The target was a bacterial acyl carrier protein: MQKDEILKRMQEMMEELFDIEKEKVTLDAKLYEDLDLDSIDAIDLVVQIQKETKIKVQPEDFKNVRTVADVVDAVYKLTSNESK

The starting binder was a nanobody, numbered sequentially along its chain: QGQLVESGGGLVQPGGSLRLSCADAGDISSAFYVAWYRQAPGKERELVARIRDNGRIIYADFVKGRFTISRDNAKSTLYLQMNSLKPEDTAMYYCARVDLYEYGDYEEYWGQGTRVTVSA

In silico complex, binder last:
């Protein structure tokens, strides 16, 4: 998957899970400070990512994730390595 | 535990109403979220509505305004009130719950489904 495709899906997911307007979901947006998510919302997002990609997400895959760009990069890495 | 039983489906005319129920043999209040999904013949299962453990409710775009999800924790039961039904709402409707465990693990439980048919 390309990163711009992942971002578009992230915008849809943020709206579907949290009722966050797509235009607020920019690459530099901070998950907790800008999008007002809490730690449980972050887990909800990880669960949804696992369901959609069918890849088990390990704790190290999302270590230090702070921004939307960080999530996009983590998903890109996961889907690029799926041959493992 | 994790045993879910749907009821309330049936045959109804367009514009009609149905109320679906989902009895959870476990404790529905402990779920990370509870949800209704539907699957029409030849289509993929799709989310209809869900309630998160913090009370947040999300509806799919196609059902907003017509359906209402609710739960009764004391009875451990999830509901879907469906109004203004259309033929395209014809599907098998499934109750689901997701439990959250340590380290990002989750378990997903499904009922057997209840059939809703909307035809003229």
């Amino acid at each position: 998957m390309q990163k711009d495709e992942i971002l578009k899906r992230m915008q849809e997911m943020m709206e579907e899970l949290f009722d966050i307007e797509k235009e607020k979901v920019t690459l530099d947006a901070k998950l907790y400070e800008d999008l007002d998510l809490d730690s449980i919302d972050a887990i909800d997002l990880v669960v949804q990512i696992q369901k959609e990609t069918k890849i088990k997400v390990q704790p190290e895959d999302f270590k230090n994730v702070r921004t939307v760009a960080d999530v996009v990069d983590a998903v890109y890495k996961l889907t690029s390595n799926e041959s493992k | 535990q994790g045993q879910l039983v749907e009821s309330g489906g049936g045959l109804v005319q367009p514009g009609g109403s149905l109320r679906l129920s989902c009895a959870d043999a476990g404790d529905i209040s402990s779920a990370f979220y509870v949800a209704w999904y539907r699957q029409a013949p030849g289509k993929e299962r799709e989310l209809v509505a869900r309630i998160r453990d913090n009370g947040r409710i999300i509806y799919a775009d196609f059902v907003k305004g017509r359906f209402t999800i609710s739960r009764d924790n004391a009875k451990s039961t999830l509901y879907l009130q469906m109004n203004s039904l259309k033929p395209e709402d014809t599907a098998m409707y499934y109750c689901a719950r997701v439990d959250l465990y340590e380290y990002g693990d989750y378990e997903e439980y499904w009922g057997q489904g209840t059939r809703v048919t909307v035809s003229a």

All structures and binding effects described here came from computed models of the complex, not from measurements.

R52T+R56L gave a large predicted loss against the starting design, the initial reference. In the binder's CDR2, R52 had formed salt bridges with target D41 and D44, and R56 another with D41. The variant could not be placed reliably on the target, probably because neither threonine nor leucine offers a positive charge to these aspartates.

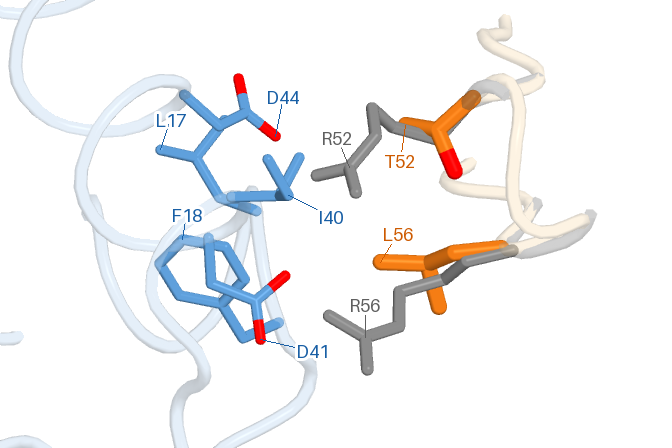
R52T+R56L is overlaid on the reference pose, with old side chains in gray, new ones in orange, and target L17, F18, I40, D41 and D44 in blue. In every panel, a dashed line is a polar contact in that particular model; only those that persist from model to model count as bonds in the text.

With R50Y, computed binding went down sharply. Binder R50 had rested against target L17 and paired with D44, whereas the tyrosine variant had no dependable binding mode. An aromatic ring could in principle cover a leucine, so the missing charge was the likelier cause.

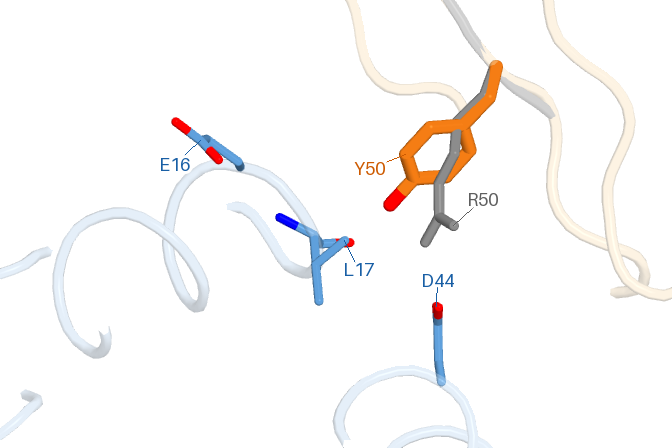
R50Y is overlaid on the reference pose near target E16, L17 and D44.

I58M+G104L was a better predicted binder and became the reference. In CDR2, M58 kept the isoleucine's contact with target L17 and also reached F18 and D19. In CDR3, G104 had only grazed target Q50 and K56. Leucine made backbone hydrogen bonds to both and settled against target I43, V46, V57 and P59. Covering this hydrophobic patch plausibly helped, although either substitution could have supplied the gain.

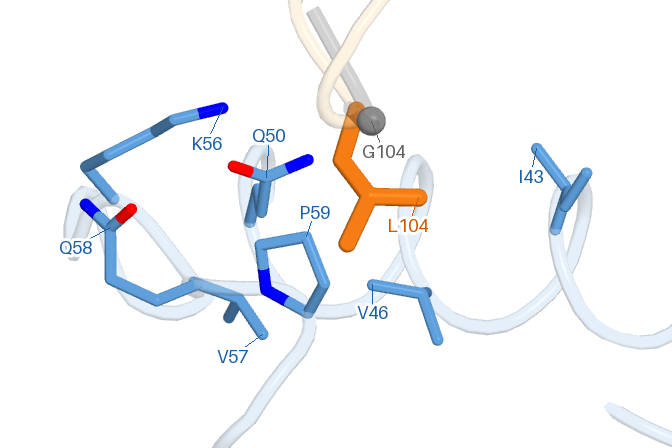
G104L is shown among target I43, V46, Q50, K56, V57 and P59.

F32Y+D53I+M58I+V98L ranked far worse than the reference. Binder F32, in CDR1, had lain against target I40 and D44, and M58 against target L17, F18 and D19. Binder D53 had no consistent partner, and V98 in CDR3 only brushed target V47. The variant gave no trustworthy complex, so the loss could not be traced to one position.

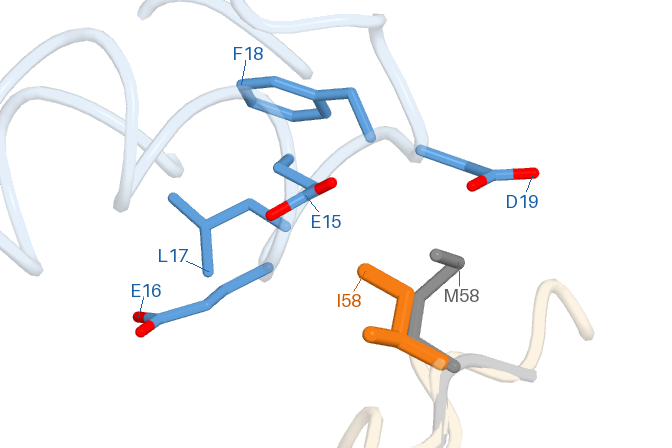
M58I is overlaid on the reference pose beside target E15 through D19.

M58R+L104M was predicted to impair binding. Binder R58 gave up contact with target F18 but gained a salt bridge to D19 and hydrogen bonds to the backbone of E15 and E16. Binder M104 retained target V46 and P59 while losing I43, V57 and the backbone hydrogen bond to K56. The reduced CDR3 contact may have outweighed the new polar interactions, which often yield little on a surface exposed to water.

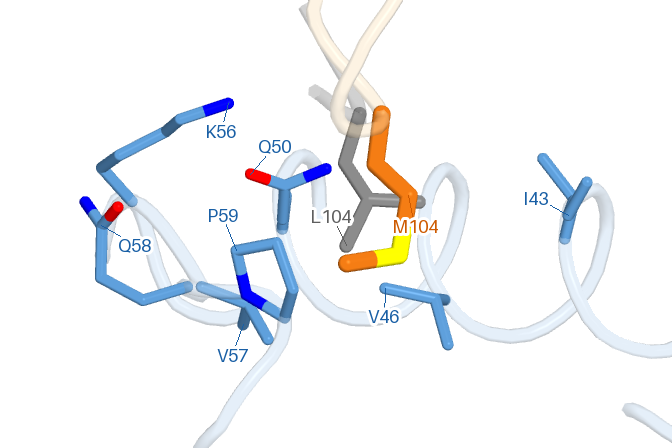
L104M is shown with target I43, V46, Q50, K56, V57 and P59.

L104D produced a large predicted loss. The binder's leucine had covered target I43, V46, V57 and P59, and with aspartate no convincing pose emerged. Burying a carboxylate against nonpolar side chains strips away its water without providing a partner, which probably explained the result.

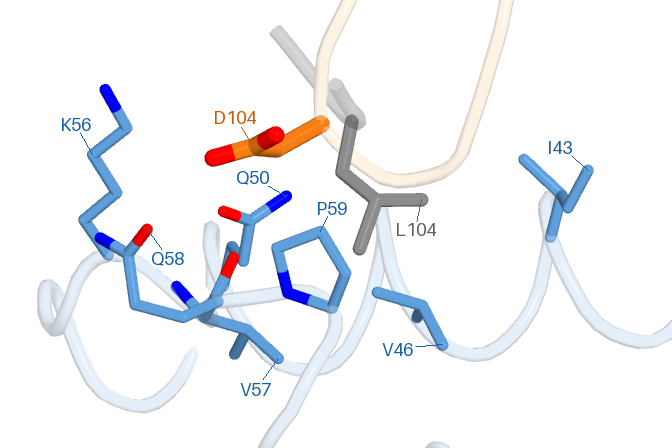
L104D is shown near target I43, V46, V57 and P59.

Computed binding went up with N54D, and this variant became the reference. In CDR2, N54 had made no consistent contact, while D54 leaned against target I40. Nearby, binder R52 also reached I40, and binder R56 gained packing and a hydrogen bond to the backbone at target F18. Binder L104, however, lost target I43 and V57. The aspartate may have helped orient the neighboring arginines, though the contacts did not establish why an acid suited this acidic region.

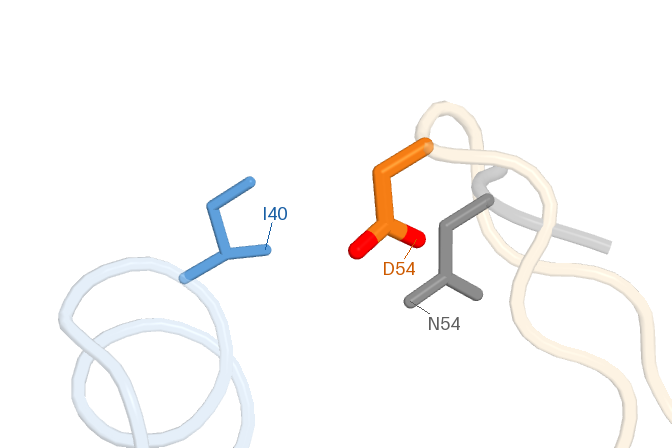
N54D is shown next to target I40.

R50F+R56H was a much poorer predicted binder. Binder R50 had paired with target D44, and R56 with target D41 as well as touching F18. No reliable pose was found for the variant. Phenylalanine is uncharged and histidine mostly so at neutral pH, which again suggested a need for positive charge here.

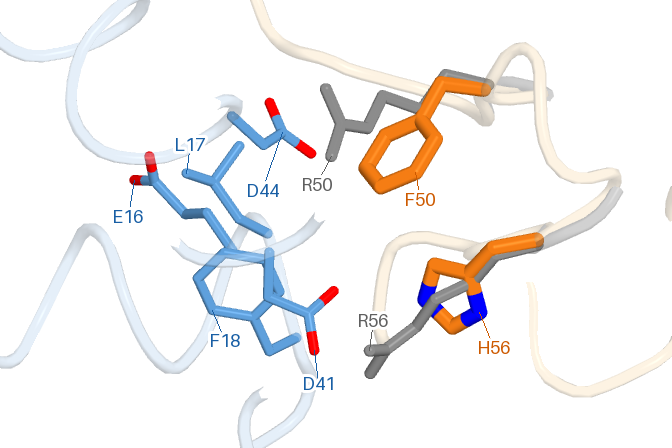
R50F+R56H is overlaid on the reference pose by target L17, F18, D41 and D44.

D53I+M58Q+Y103A+L104Y brought a predicted gain, and all four substitutions entered the reference. Binder I53, like the aspartate before it, had no steady partner. Q58 traded the methionine's packing against target L17 for a hydrogen bond to target D19. In CDR3, A103 kept the backbone hydrogen bond to target K56 and added contact with P59. Y104 preserved the leucine's contacts with target V46, Q50 and P59 and extended to V57 and Q58. A broad ring beside a small neighbor may have fitted this patch well, but no substitution was tested alone.

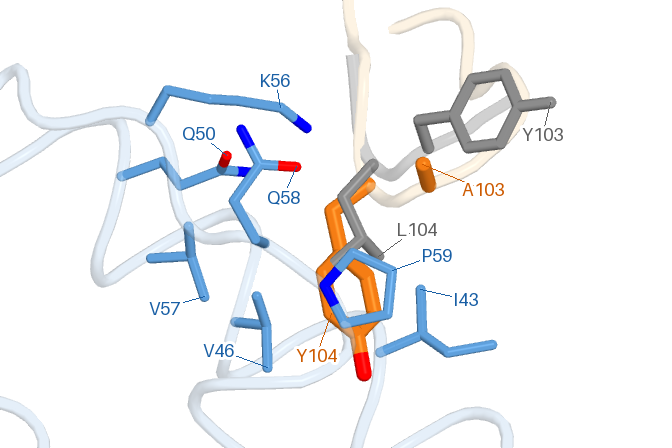
Y103A+L104Y is shown with target V46, Q50 and K56 through P59.

F32D was predicted to impair binding severely. The binder's phenylalanine had packed against target I40 and D44, but aspartate scarcely reached I40, and the nanobody shifted. Binder R52 lost its salt bridge to target D44, and binder Y33 its hydrogen bond to target K51. New salt bridges from binder R52 and R56 to target D38 did not compensate. Lost nonpolar surface and an added charge near the target's aspartates were both plausible causes.

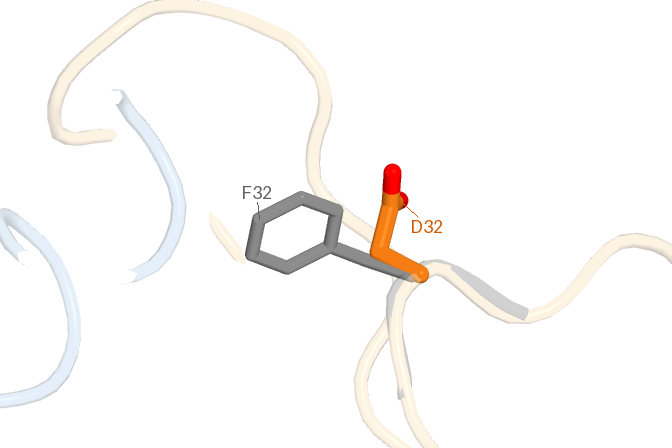
F32D is shown with the earlier binder superimposed on the variant's pose.

Computed binding fell steeply with D54I+R56H+Q58K+Y106N. In the reference, binder D54 touched target I40 while lying near the like-charged D38, R56 paired with target D41, and Q58 hydrogen-bonded to target D19. In CDR3, Y106 lay across target V47, Q50 and K51. The variant had no credible placement, so any relief of repulsion at position 54 was apparently too small to offset the accompanying changes.

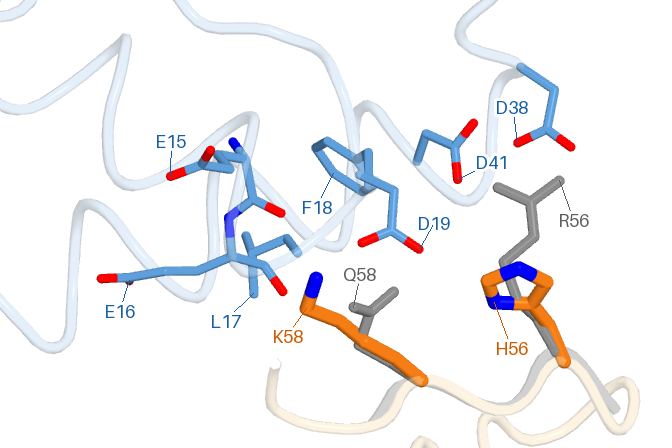
R56H+Q58K is overlaid on the reference pose near target F18, D19, D38 and D41.

R52K+L100V+A103V+Y106R ranked much worse. Binder R52 had bridged target D41 and D44, while in CDR3, L100 had touched target I43, A103 target K56 and P59, and Y106 target V47, Q50 and K51. The variant's pose was unresolved. Lysine keeps the charge but spans two carboxylates less readily than arginine, and R106 would put a positive charge near target K51. Either might have contributed, as might the two valines.

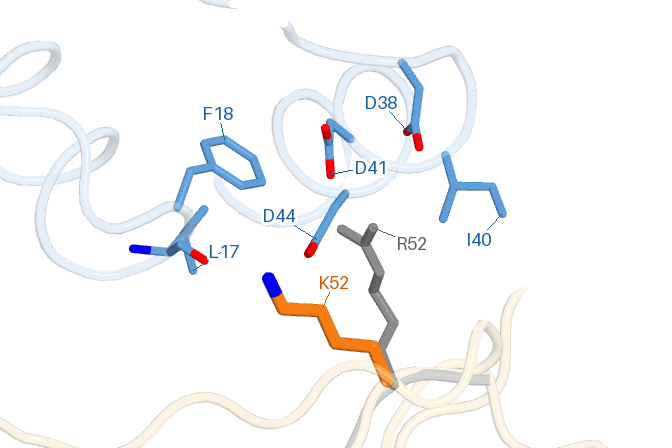
R52K is overlaid on the reference pose among target D38, I40, D41 and D44.

Y104R made a poorer predicted binder. Of the tyrosine's partners, target V46, Q50, V57, Q58 and P59, arginine kept only V46. Binder L100 also lost target I43, and A103 lost target K56 and P59. New polar contacts from binder Y37 to target K51 and from binder R56 to target D19 did not make up for this. The ring therefore seemed to help seat the surrounding loop.

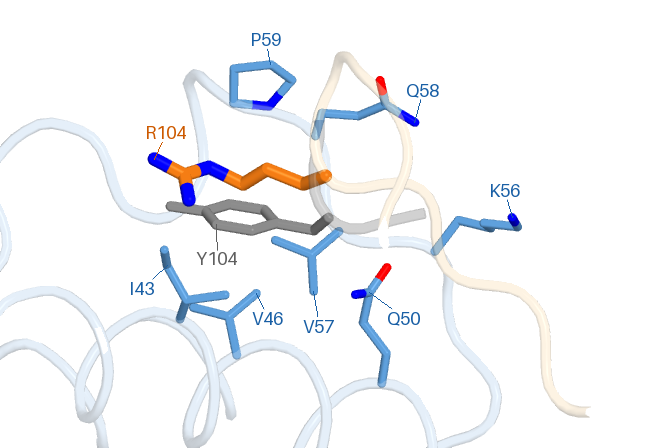
Y104R is shown beside target I43, V46, Q50 and K56 through P59.

A large predicted loss followed R52S+D54Y+Y104M+E108Q. The substitutions removed the charges behind two pairings, binder R52 with target D41 and D44, and binder E108 in CDR3 with target K51. They also replaced D54 beside target I40 and the Y104 ring over target V46 and P59. No reliable complex resulted, and the individual effects could not be separated.

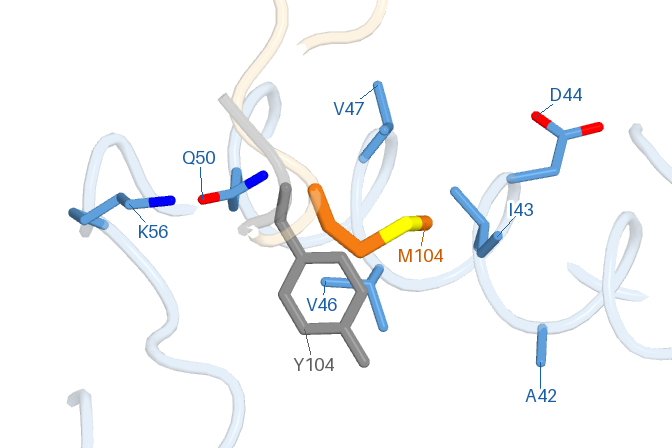
Y104M is overlaid on the reference pose near target I43, V46, V47, Q50 and K56.

Y33E+Y106L sent computed binding far down. In CDR1, E33 turned the tyrosine's hydrogen bond with target K51 into a salt bridge, but sat close to the negative charge of target D44, and binder E108 lost its own bridge to K51. Binder L106 kept target V47 and gained V46 while giving up Q50 and K51. It also made a backbone hydrogen bond to target K56 as binder A103 lost one. The new bonds thus appeared mainly to replace existing ones, at the price of added repulsion.

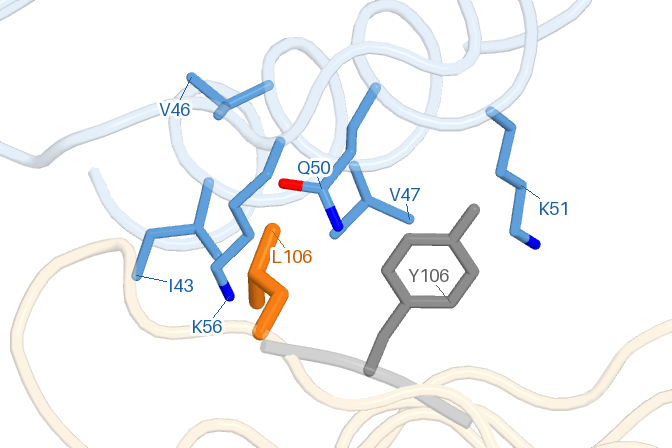
Y106L is shown with target V46, V47, Q50, K51 and K56.

R50Y+Y106E ranked far worse than the reference. Binder R50 had supplied a salt bridge to target D44, and Y106 had covered target V47, Q50 and K51. The variant lacked a dependable pose. Because R50Y alone had caused a large predicted loss in the starting design, this result said little about glutamate at position 106.

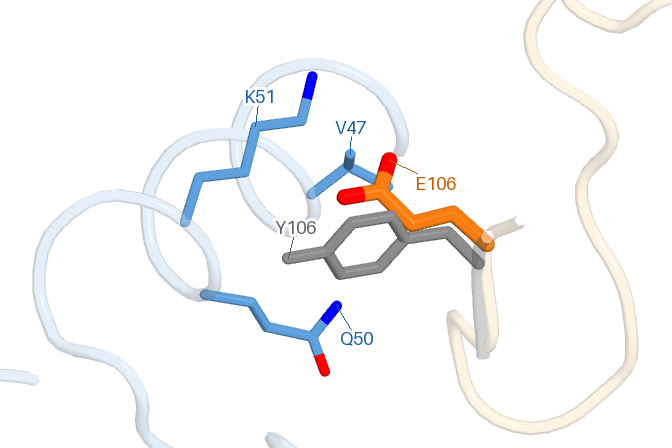
Y106E is overlaid on the reference pose by target V47, Q50 and K51.

The best design overall carried D53I+N54D+I58Q+Y103A+G104Y relative to the start. It was a far better predicted binder than the starting nanobody, and its interface was modelled with confidence.

Its sequence was: QGQLVESGGGLVQPGGSLRLSCADAGDISSAFYVAWYRQAPGKERELVARIRIDGRIQYADFVKGRFTISRDNAKSTLYLQMNSLKPEDTAMYYCARVDLYEAYDYEEYWGQGTRVTVSA

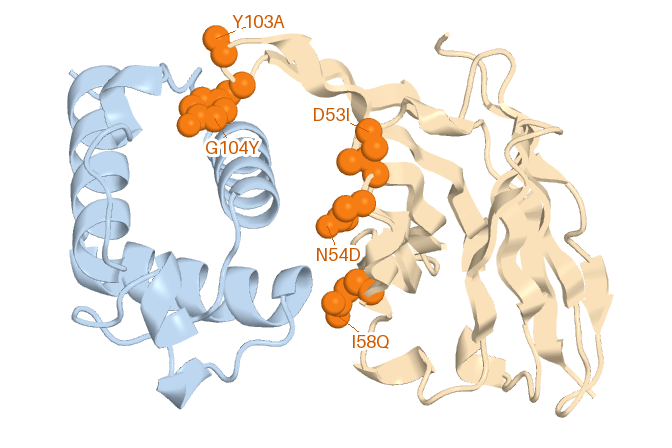
The final complex is shown with the target in pale blue, the binder in pale orange, and side chains that differ from the start as orange spheres.

For this target, the predictions favored a binder that combined charge pairing with nonpolar coverage. Binder arginines at 50, 52 and 56 met target D41 and D44, and every variant that replaced any of them ranked far worse, although only R50 was changed alone. Aromatic side chains were favored at binder position 32 over target I40, at 104 over the patch around target V46 and P59, and at 106 over target V47, Q50 and K51. Leucine also served at 104, and the evidence for Y106 came only from combined substitutions.

Around this core, the favored design placed binder D54 against target I40, a hydrophobic L100 against target I43, a small A103 by target P59 and a polar Q58 by target D19. Binder D105 paired with target K56, while binder Y33 and E108 engaged target K51. The predictions argued against removing the CDR2 arginines, putting an acid at 32 or either charge at 104, and trading established packing for new salt bridges.